# Tuning a minibinder against BolA

The target is the bacterial DNA-binding transcriptional regulator BolA.

Target sequence: MTTTTTRKDSIQSKLLHALAPVHLDVENESRMHSVPVGSETHFKVLVVSEAFRGLSPVERHRRVNEILREEFRAGLHALTIRAMTPDEWERQGGAGFQSPACLGGSKADPGAKSG

Starting binder: SENWAESRSIFNGIYNGEIDPEDLTDEDLDELEKILNEDPEFLKKFSPEFLRALRRYIRRRRRRR

The two are predicted to dock like this:
């Protein structure tokens, strides 16, 4: 138990305030990188908010980056972001993070589009 | 670091299939290329195949100019 504010808590608070999400997961991933134990430098966020309606995936990522800009300046090194609307999240059955095979797949084939 | 943290999140988005690199600006791609060349610690988590594919994509897109 701790009474001090962690970066996880700061990220949660800022995303809750700015986006009013219906679902929010924030996970410290720092131990998966070459950083000291107890570091707060790498986070994964899953954020489900109506505020993302009408925004492209790039715009959603930029919105989250803007909300967390002070955290980046204070030492947040990297984010992994999953940002969706409530409709999109319900279509996925409310599943958490998954690691898709993105560059070689046929579903969203970014390499083929880039030609 | 040089405030590449936001660009790292975009990099992660491409790897996860969230972001189509065609939706990025040339400036975004320049920042990703800097990371590819100058941030080996961040790159350790990605497969060599992904990194080669991304470098190839950036090179091909520049030829369209």
């Amino acid at each position: 138990m701790t009474t001090t504010t962690t970066r996880k808590d700061s990220i949660q608070s800022k995303l809750l305030h700015a986006l009013a999400p219906v679902h929010l997961d924030v996970e410290n991933e720092s131990r998966m990188h070459s950083v000291p134990v107890g570091s707060e430098t790498h986070f994964k966020v899953l954020v489900v908010s109506e505020a993302f309606r009408g925004l492209s995936p790039v715009e959603r990522h930029r919105r989250v980056n803007e909300i967390l800009r002070e955290e980046f300046r204070a030492g947040l090194h990297a984010l992994t972001i999953r940002a969706m609307t409530p409709d999109e999240w319900e279509r996925q059955g409310g599943a958490g993070f998954q690691s898709p095979a993105c560059l070689g797949g046929s579903k969203a084939d970014p390499g083929a589009k880039s030609g | 670091s040089e405030n590449w943290a936001e660009s790292r999140s975009i990099f992660n988005g491409i790897y996860n299939g969230e972001i189509d690199p065609e939706d990025l600006t040339d400036e975004d791609l320049d920042e990703l290329e800097k990371i590819l060349n100058e941030d080996p610690e961040f790159l350790k988590k990605f497969s060599p195949e992904f990194l080669r594919a991304l470098r190839r994509y950036i090179r091909r897109r520049r030829r369209r100019r």

All structures and binding effects here are model predictions, and experiments might show something different.

## 1. D20Q and F42A

Binder D20 sits in a loop with no lasting target contact, while F42, in helix 3, grazes target A78. Replacing both is expected to reduce affinity, so the starting design remains the baseline. Neither new residue engages BolA, and the pose shifts, separating binder K45 from target H33. Losing the aromatic ring might disturb the binder's own packing, but the contacts cannot assign blame.

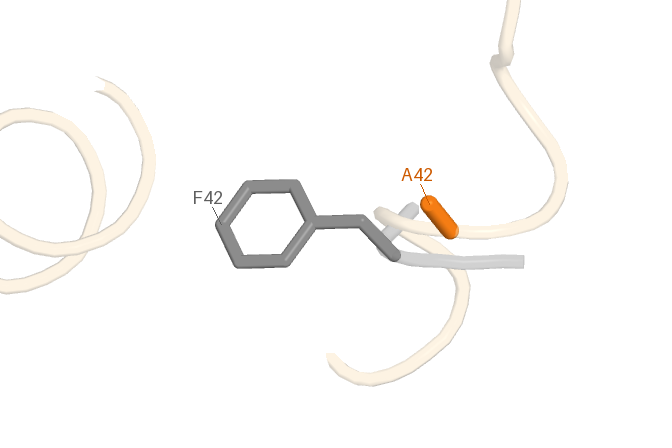
F42A, with the old binder laid onto the new pose and no target residue nearby; close-ups show old side chains in gray, new ones in orange and target residues in blue. Dashes in these pictures mark polar contacts in a single prediction; the text follows the consensus of the predictions, so the two can differ.

## 2. S9T

In binder helix 1, S9 hydrogen-bonds to target N65 and rests against L79. Threonine is predicted to be beneficial and joins the baseline. As the pose adjusts, T9 packs against target N65, L79 and I81, and its hydrogen bond goes to the L79 backbone. The added methyl probably suits this partly hydrophobic patch between helix and strand.

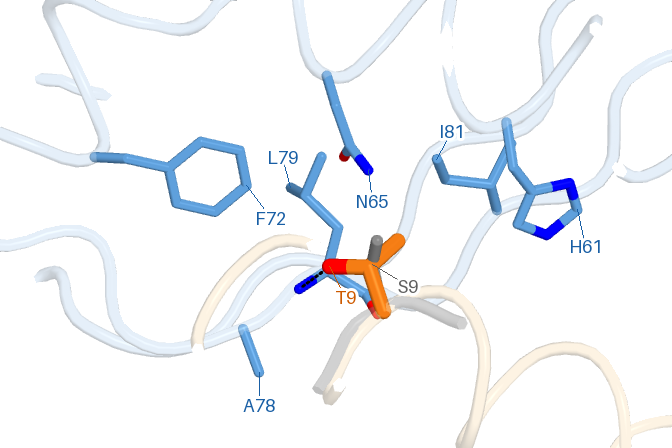
S9T among target H61, N65, F72, L79 and I81.

## 3. I10L

The next binder residue, I10, only brushes target H61. With leucine the modelled interaction gets stronger, and the replacement is kept. L10 packs properly on H61, although binder E2 and I19 lose contacts with target R73 and P57 picked up in the previous candidate. Branching farther from the backbone likely improves the reach, and leucine also favors helices.

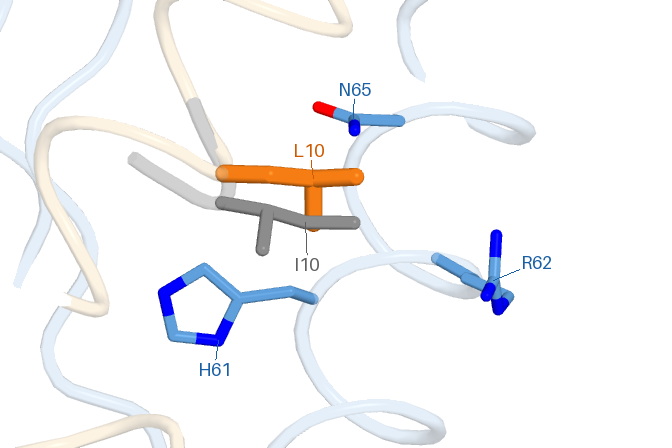
I10L beside target H61, R62 and N65.

## 4. R8E and D20E

Binder R8 hydrogen-bonds to target H77, including its backbone, and packs on H77 and A78; binder D20 just skims target V58. The pair is predicted to be strongly deleterious and is dropped. E8 hardly reaches H77, E20 has no stable partner, and binder E6 loses its salt bridge to target R69. Losing arginine's reach and hydrogen-bond donors is the likelier cause, though it is not tested alone.

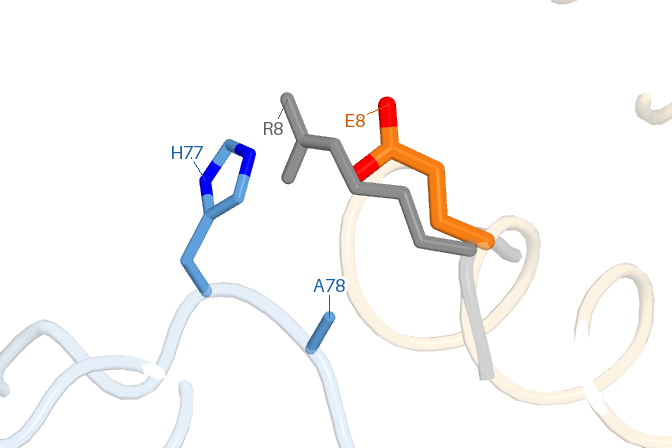
R8E next to target H77 and A78.

## 5. E2P

Near the binder's N-terminus, E2 has no persistent target contact in this baseline. Proline is predicted to be neutral and is not adopted. It makes no contact either, consistent with a loose end that tolerates a restricted backbone.

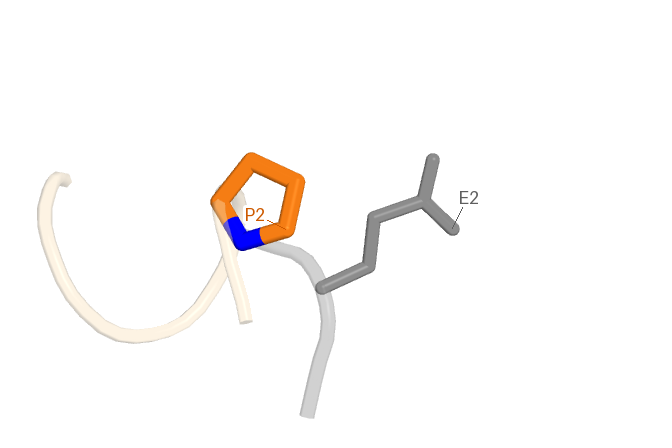
E2P, with no target residue close enough to draw.

## 6. N12F

Binder N12, in helix 1, hydrogen-bonds to target T80 and the backbone of L79. Phenylalanine is expected to reduce affinity sharply, so asparagine stays. F12 packs on target A78 but forms neither bond. This stretch of strand apparently needs a polar partner more than extra hydrophobic surface.

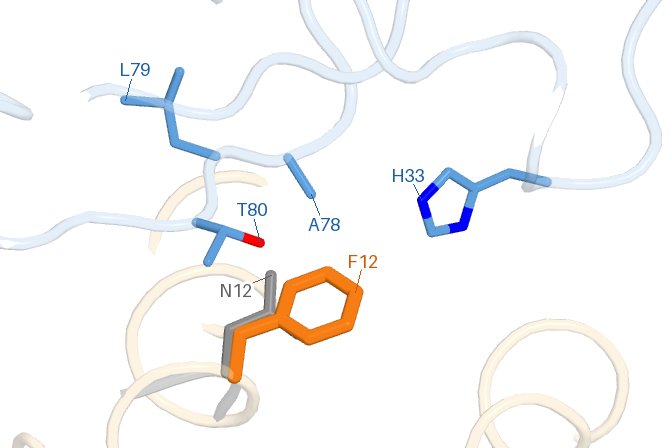
N12F near target H33, A78, L79 and T80.

## 7. E6R, R8K and E18K

Binder E6 and E18 form salt bridges with target R69 and R82, respectively, and binder R8 holds target H77. The modelled interaction gets far weaker, and the baseline stands. No reliable pose emerges. Placing positive charges opposite two arginines plausibly causes repulsion, and lysine may not reproduce R8's hydrogen bonds, but these effects cannot be separated.

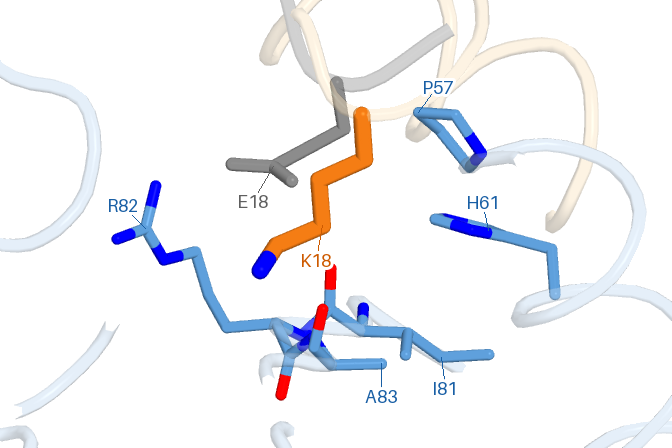
E18K laid onto the earlier pose, near target H61 and R82.

## 8. L10K

Binder L10 lies against target H61. Lysine here is predicted to be highly deleterious and is discarded. The complex no longer has a well-defined pose. Since isoleucine and leucine are both accommodated, the likely trouble is a positive charge in a packing site close to target R62.

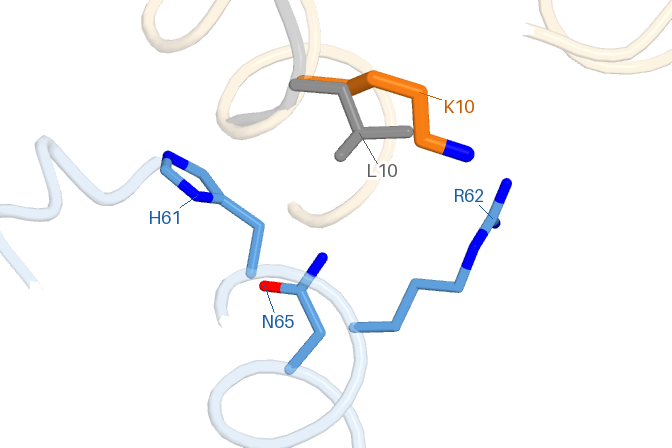
L10K laid onto the earlier pose, beside target H61, R62 and N65.

## 9. N16E, E18D and D28S

Binder N16 lightly touches target T80, while E18 and helix 2's D28 form salt bridges with target R82 and R62. Together the replacements are expected to reduce affinity, and none is retained. E16 packs on T80, and D18 keeps the R82 bridge while hydrogen-bonding to target H61. S28 loses hold of R62, which makes it the leading suspect.

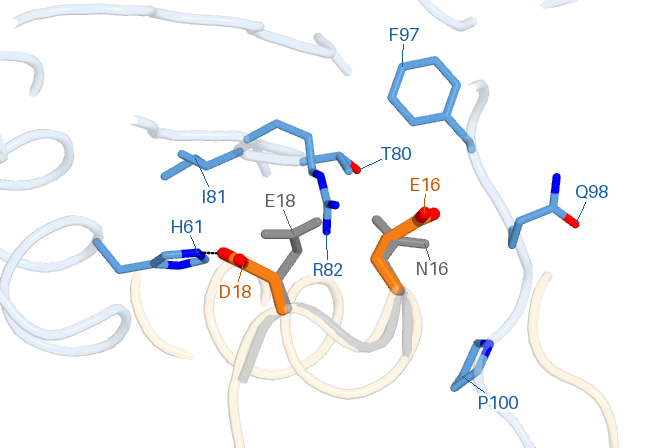
E18D and N16E near target H61, T80 and R82, with the old binder laid onto the new pose.

## 10. E6P, N12V and L24F

Binder E6 pairs with target R69, N12 bonds to target L79 and T80, and loop residue L24 covers target V58. This candidate's modelled interaction is much weaker, leaving the baseline unchanged. F24 still meets V58, but the R69 bridge and N12's hydrogen bonds disappear, and the shifted pose loosens binder R8. Proline may also distort the start of helix 1.

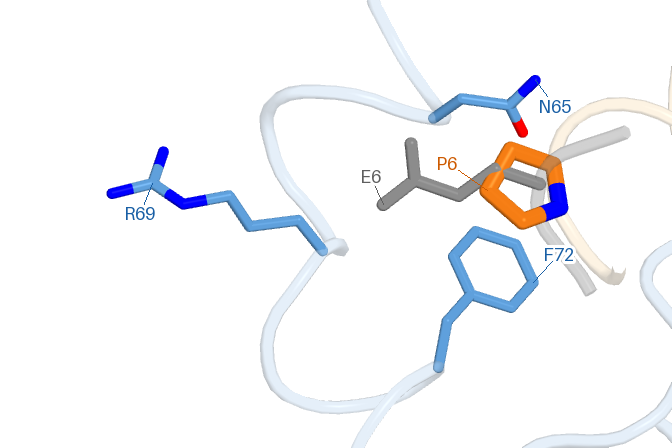
E6P facing target N65, R69 and F72.

## 11. A5Q, I19K and L24W

Binder A5 nestles against target F72 and H77, I19 against V58 and H61, and L24 against V58. A large loss of affinity is predicted, and the candidate is set aside. Its placement is too uncertain to read contacts. Crowding at positions 5 and 24, or a charge on the hydrophobic V58 patch, could each be responsible.

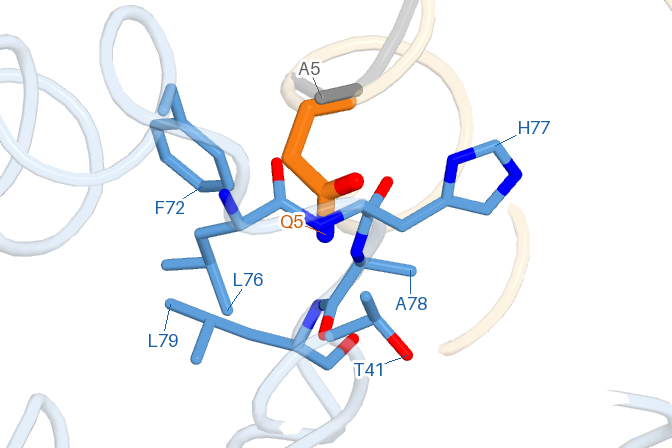
A5Q laid onto the earlier pose, near target F72, L76 and H77.

## 12. E18I, D28P and E41V

Binder E18 and D28 pair with target R82 and R62, while E41, in helix 3, grazes target S34. The combination is predicted to be severely deleterious and goes no further. No convincing pose forms. Both arginines are deprived of their acidic partners, and proline could strain helix 2, so several explanations fit.

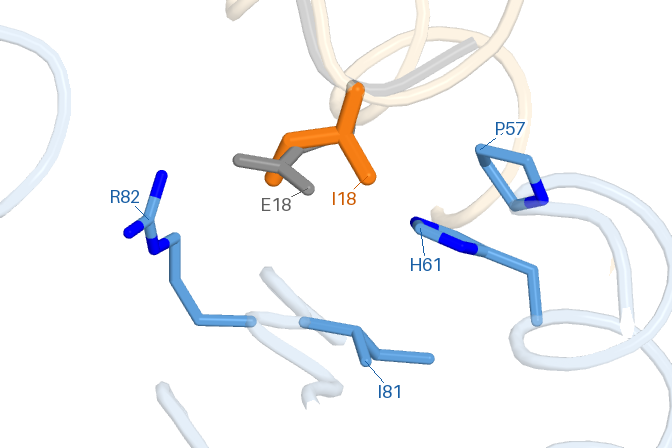
E18I laid onto the earlier pose, near target P57, H61, I81 and R82.

## 13. G13T

G13, in binder helix 1, makes only glancing contact with target H61. Threonine is expected to reduce affinity substantially, so glycine remains. T13 merely brushes target H61 and I81, yet the pose moves, pulling binder R8 off target A78 and binder L24 off target V58. The helix probably passes too close to BolA here to fit a branched side chain.

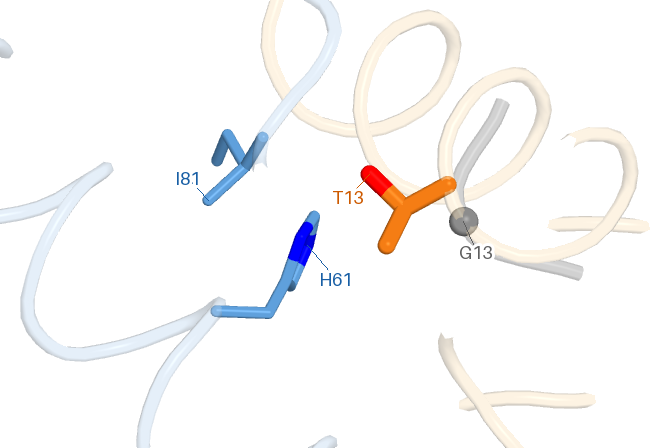
G13T beside target H61 and I81.

## 14. R63A

Binder R63, near the end of helix 4, has no regular partner on BolA. Alanine leaves predicted affinity essentially unchanged and is not carried forward. A63 also stays clear of the target, suggesting that this side chain contributes little.

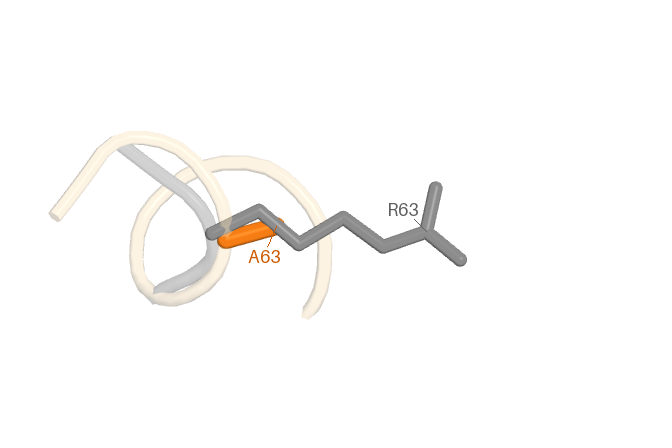
R63A, with the old binder laid onto the new pose and no target residue nearby.

## 15. A5V, G13F and D28E

Binder A5 packs on target F72 and H77, G13 skims target H61, and D28 pairs with target R62. The modelled interaction weakens drastically, and the baseline holds. The binder finds no dependable pose. Every replacement adds size; given G13T, phenylalanine at 13 is a plausible obstruction, though the other two may contribute.

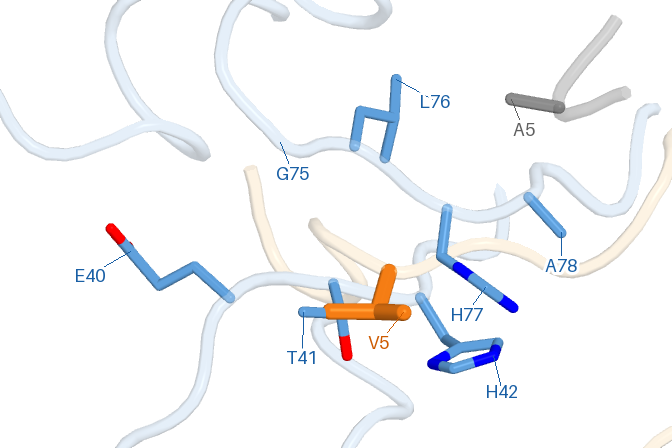
A5V laid onto the earlier pose, near target L76, H77 and A78.

## 16. W4M and A5G

Binder W4 makes no sustained target contact, whereas A5 sits on target F72 and H77. These replacements are expected to enhance affinity, and both enter the baseline. M4 stays off the target, and G5 lightly touches target F72, L76, H77 and A78. Binder E2 now packs on target R73, and the backbone of binder E6 hydrogen-bonds to target N65. Removing the methyl may let the helix settle closer, but W4M could share the credit.

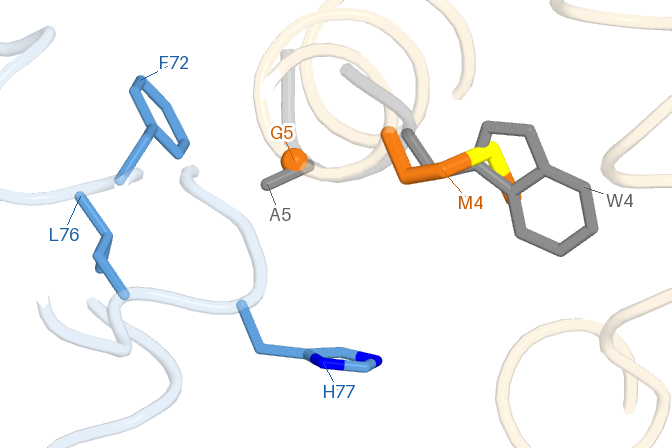
A5G and W4M with target F72, L76 and H77.

## 17. E18R

In this baseline, binder E18 packs on target H61. Arginine is predicted to be markedly deleterious and is rejected. R18 lies against target R82, bringing like charges together; the pose shifts, and binder N12 loses its hydrogen bond to target T80. Repulsion is the probable cause, as glutamate and aspartate here can both pair with R82.

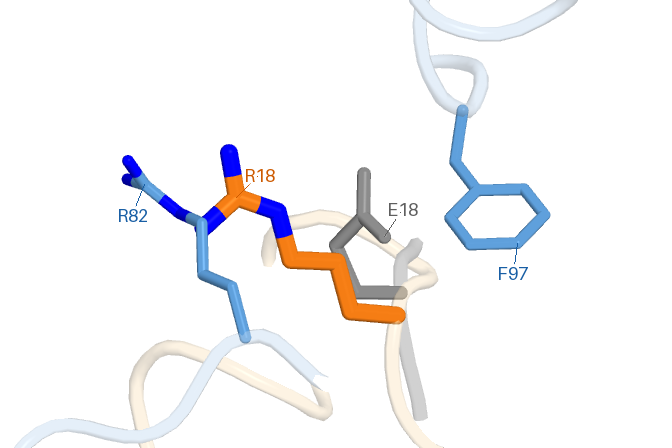
E18R near target R82 and F97, with the old binder laid onto the new pose.

## 18. E6M and R64A

Binder E6 packs on target N65 and F72 and forms a salt bridge with R69, while binder R64 has no stable target contact. The predicted effect is neutral, so the baseline is retained. A64 remains uninvolved, and M6 preserves the packing and the backbone hydrogen bond to N65. In the shifted pose, binder E2 takes over the R69 bridge, perhaps compensating for the lost charge.

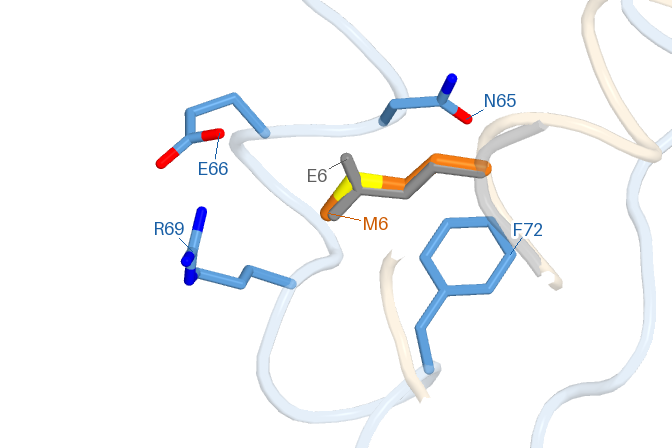
E6M among target N65, E66, R69 and F72.

## 19. E2P, I14V and L32F

Binder E2 now forms a salt bridge with target R73; I14 in helix 1 and L32 in helix 2 have no lasting target contacts. The modelled interaction gets stronger, and all three replacements are kept. None of the new residues engages BolA steadily, so the contacts do not explain the gain. Better packing within the binder is one possibility, especially as E2P alone was neutral in an earlier baseline.

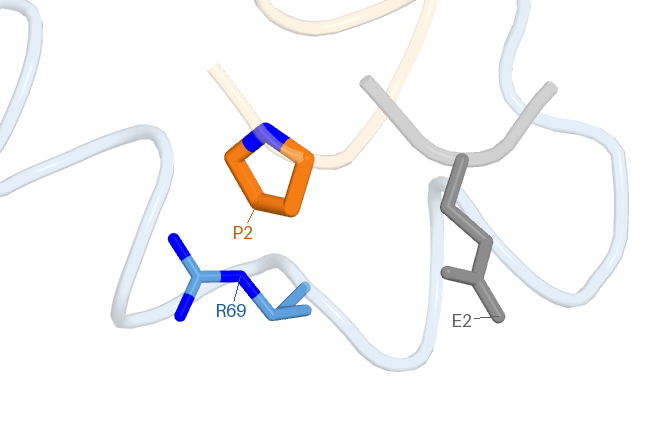
E2P near target R69, with the old binder laid onto the new pose.

## The resulting design

Candidate 19 is the best overall, carrying E2P, W4M, A5G, S9T, I10L, I14V and L32F. Its interface is modelled with confidence, and its predicted binding is far better than the starting design's.

Final binder: SPNMGESRTLFNGVYNGEIDPEDLTDEDLDEFEKILNEDPEFLKKFSPEFLRALRRYIRRRRRRR

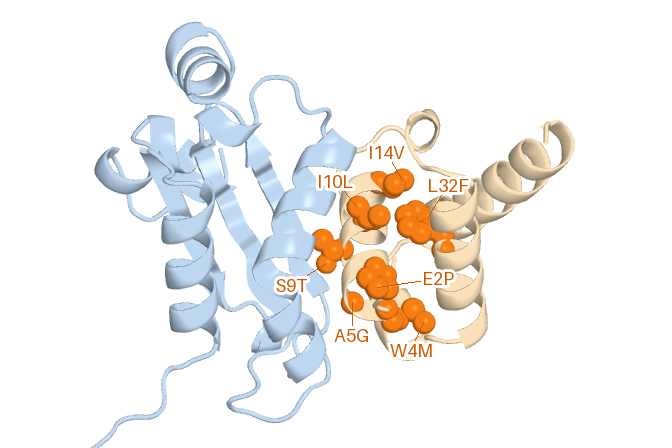
The final complex, with the target in pale blue, the binder in pale orange and side chains that differ from the start as orange spheres.

## What BolA wants from a binder

The predictions favor an interface carried mainly by binder helix 1. Threonine at 9 packs on target N65, L79 and I81, and leucine at 10 covers target H61. Arginine at 8 and asparagine at 12 supply hydrogen bonds to target H77 and the L79 backbone. Glycine is favored at 13 and, on less direct evidence, a very small residue at 5.

Around this core, the models favor hydrophobic residues at binder positions 19 and 24 over target V58, and acidic residues at 6, 18 and 28 facing target R69, R82 and R62. Position 6 also tolerates methionine, at least when binder E2 can reach R69. The evidence for 19, 24 and 28 comes only from combined replacements.

The things to avoid, on these predictions, are positive charge at binder positions 10 and 18, added bulk at 13, and hydrophobic replacements that sacrifice the hydrogen bonds at 12.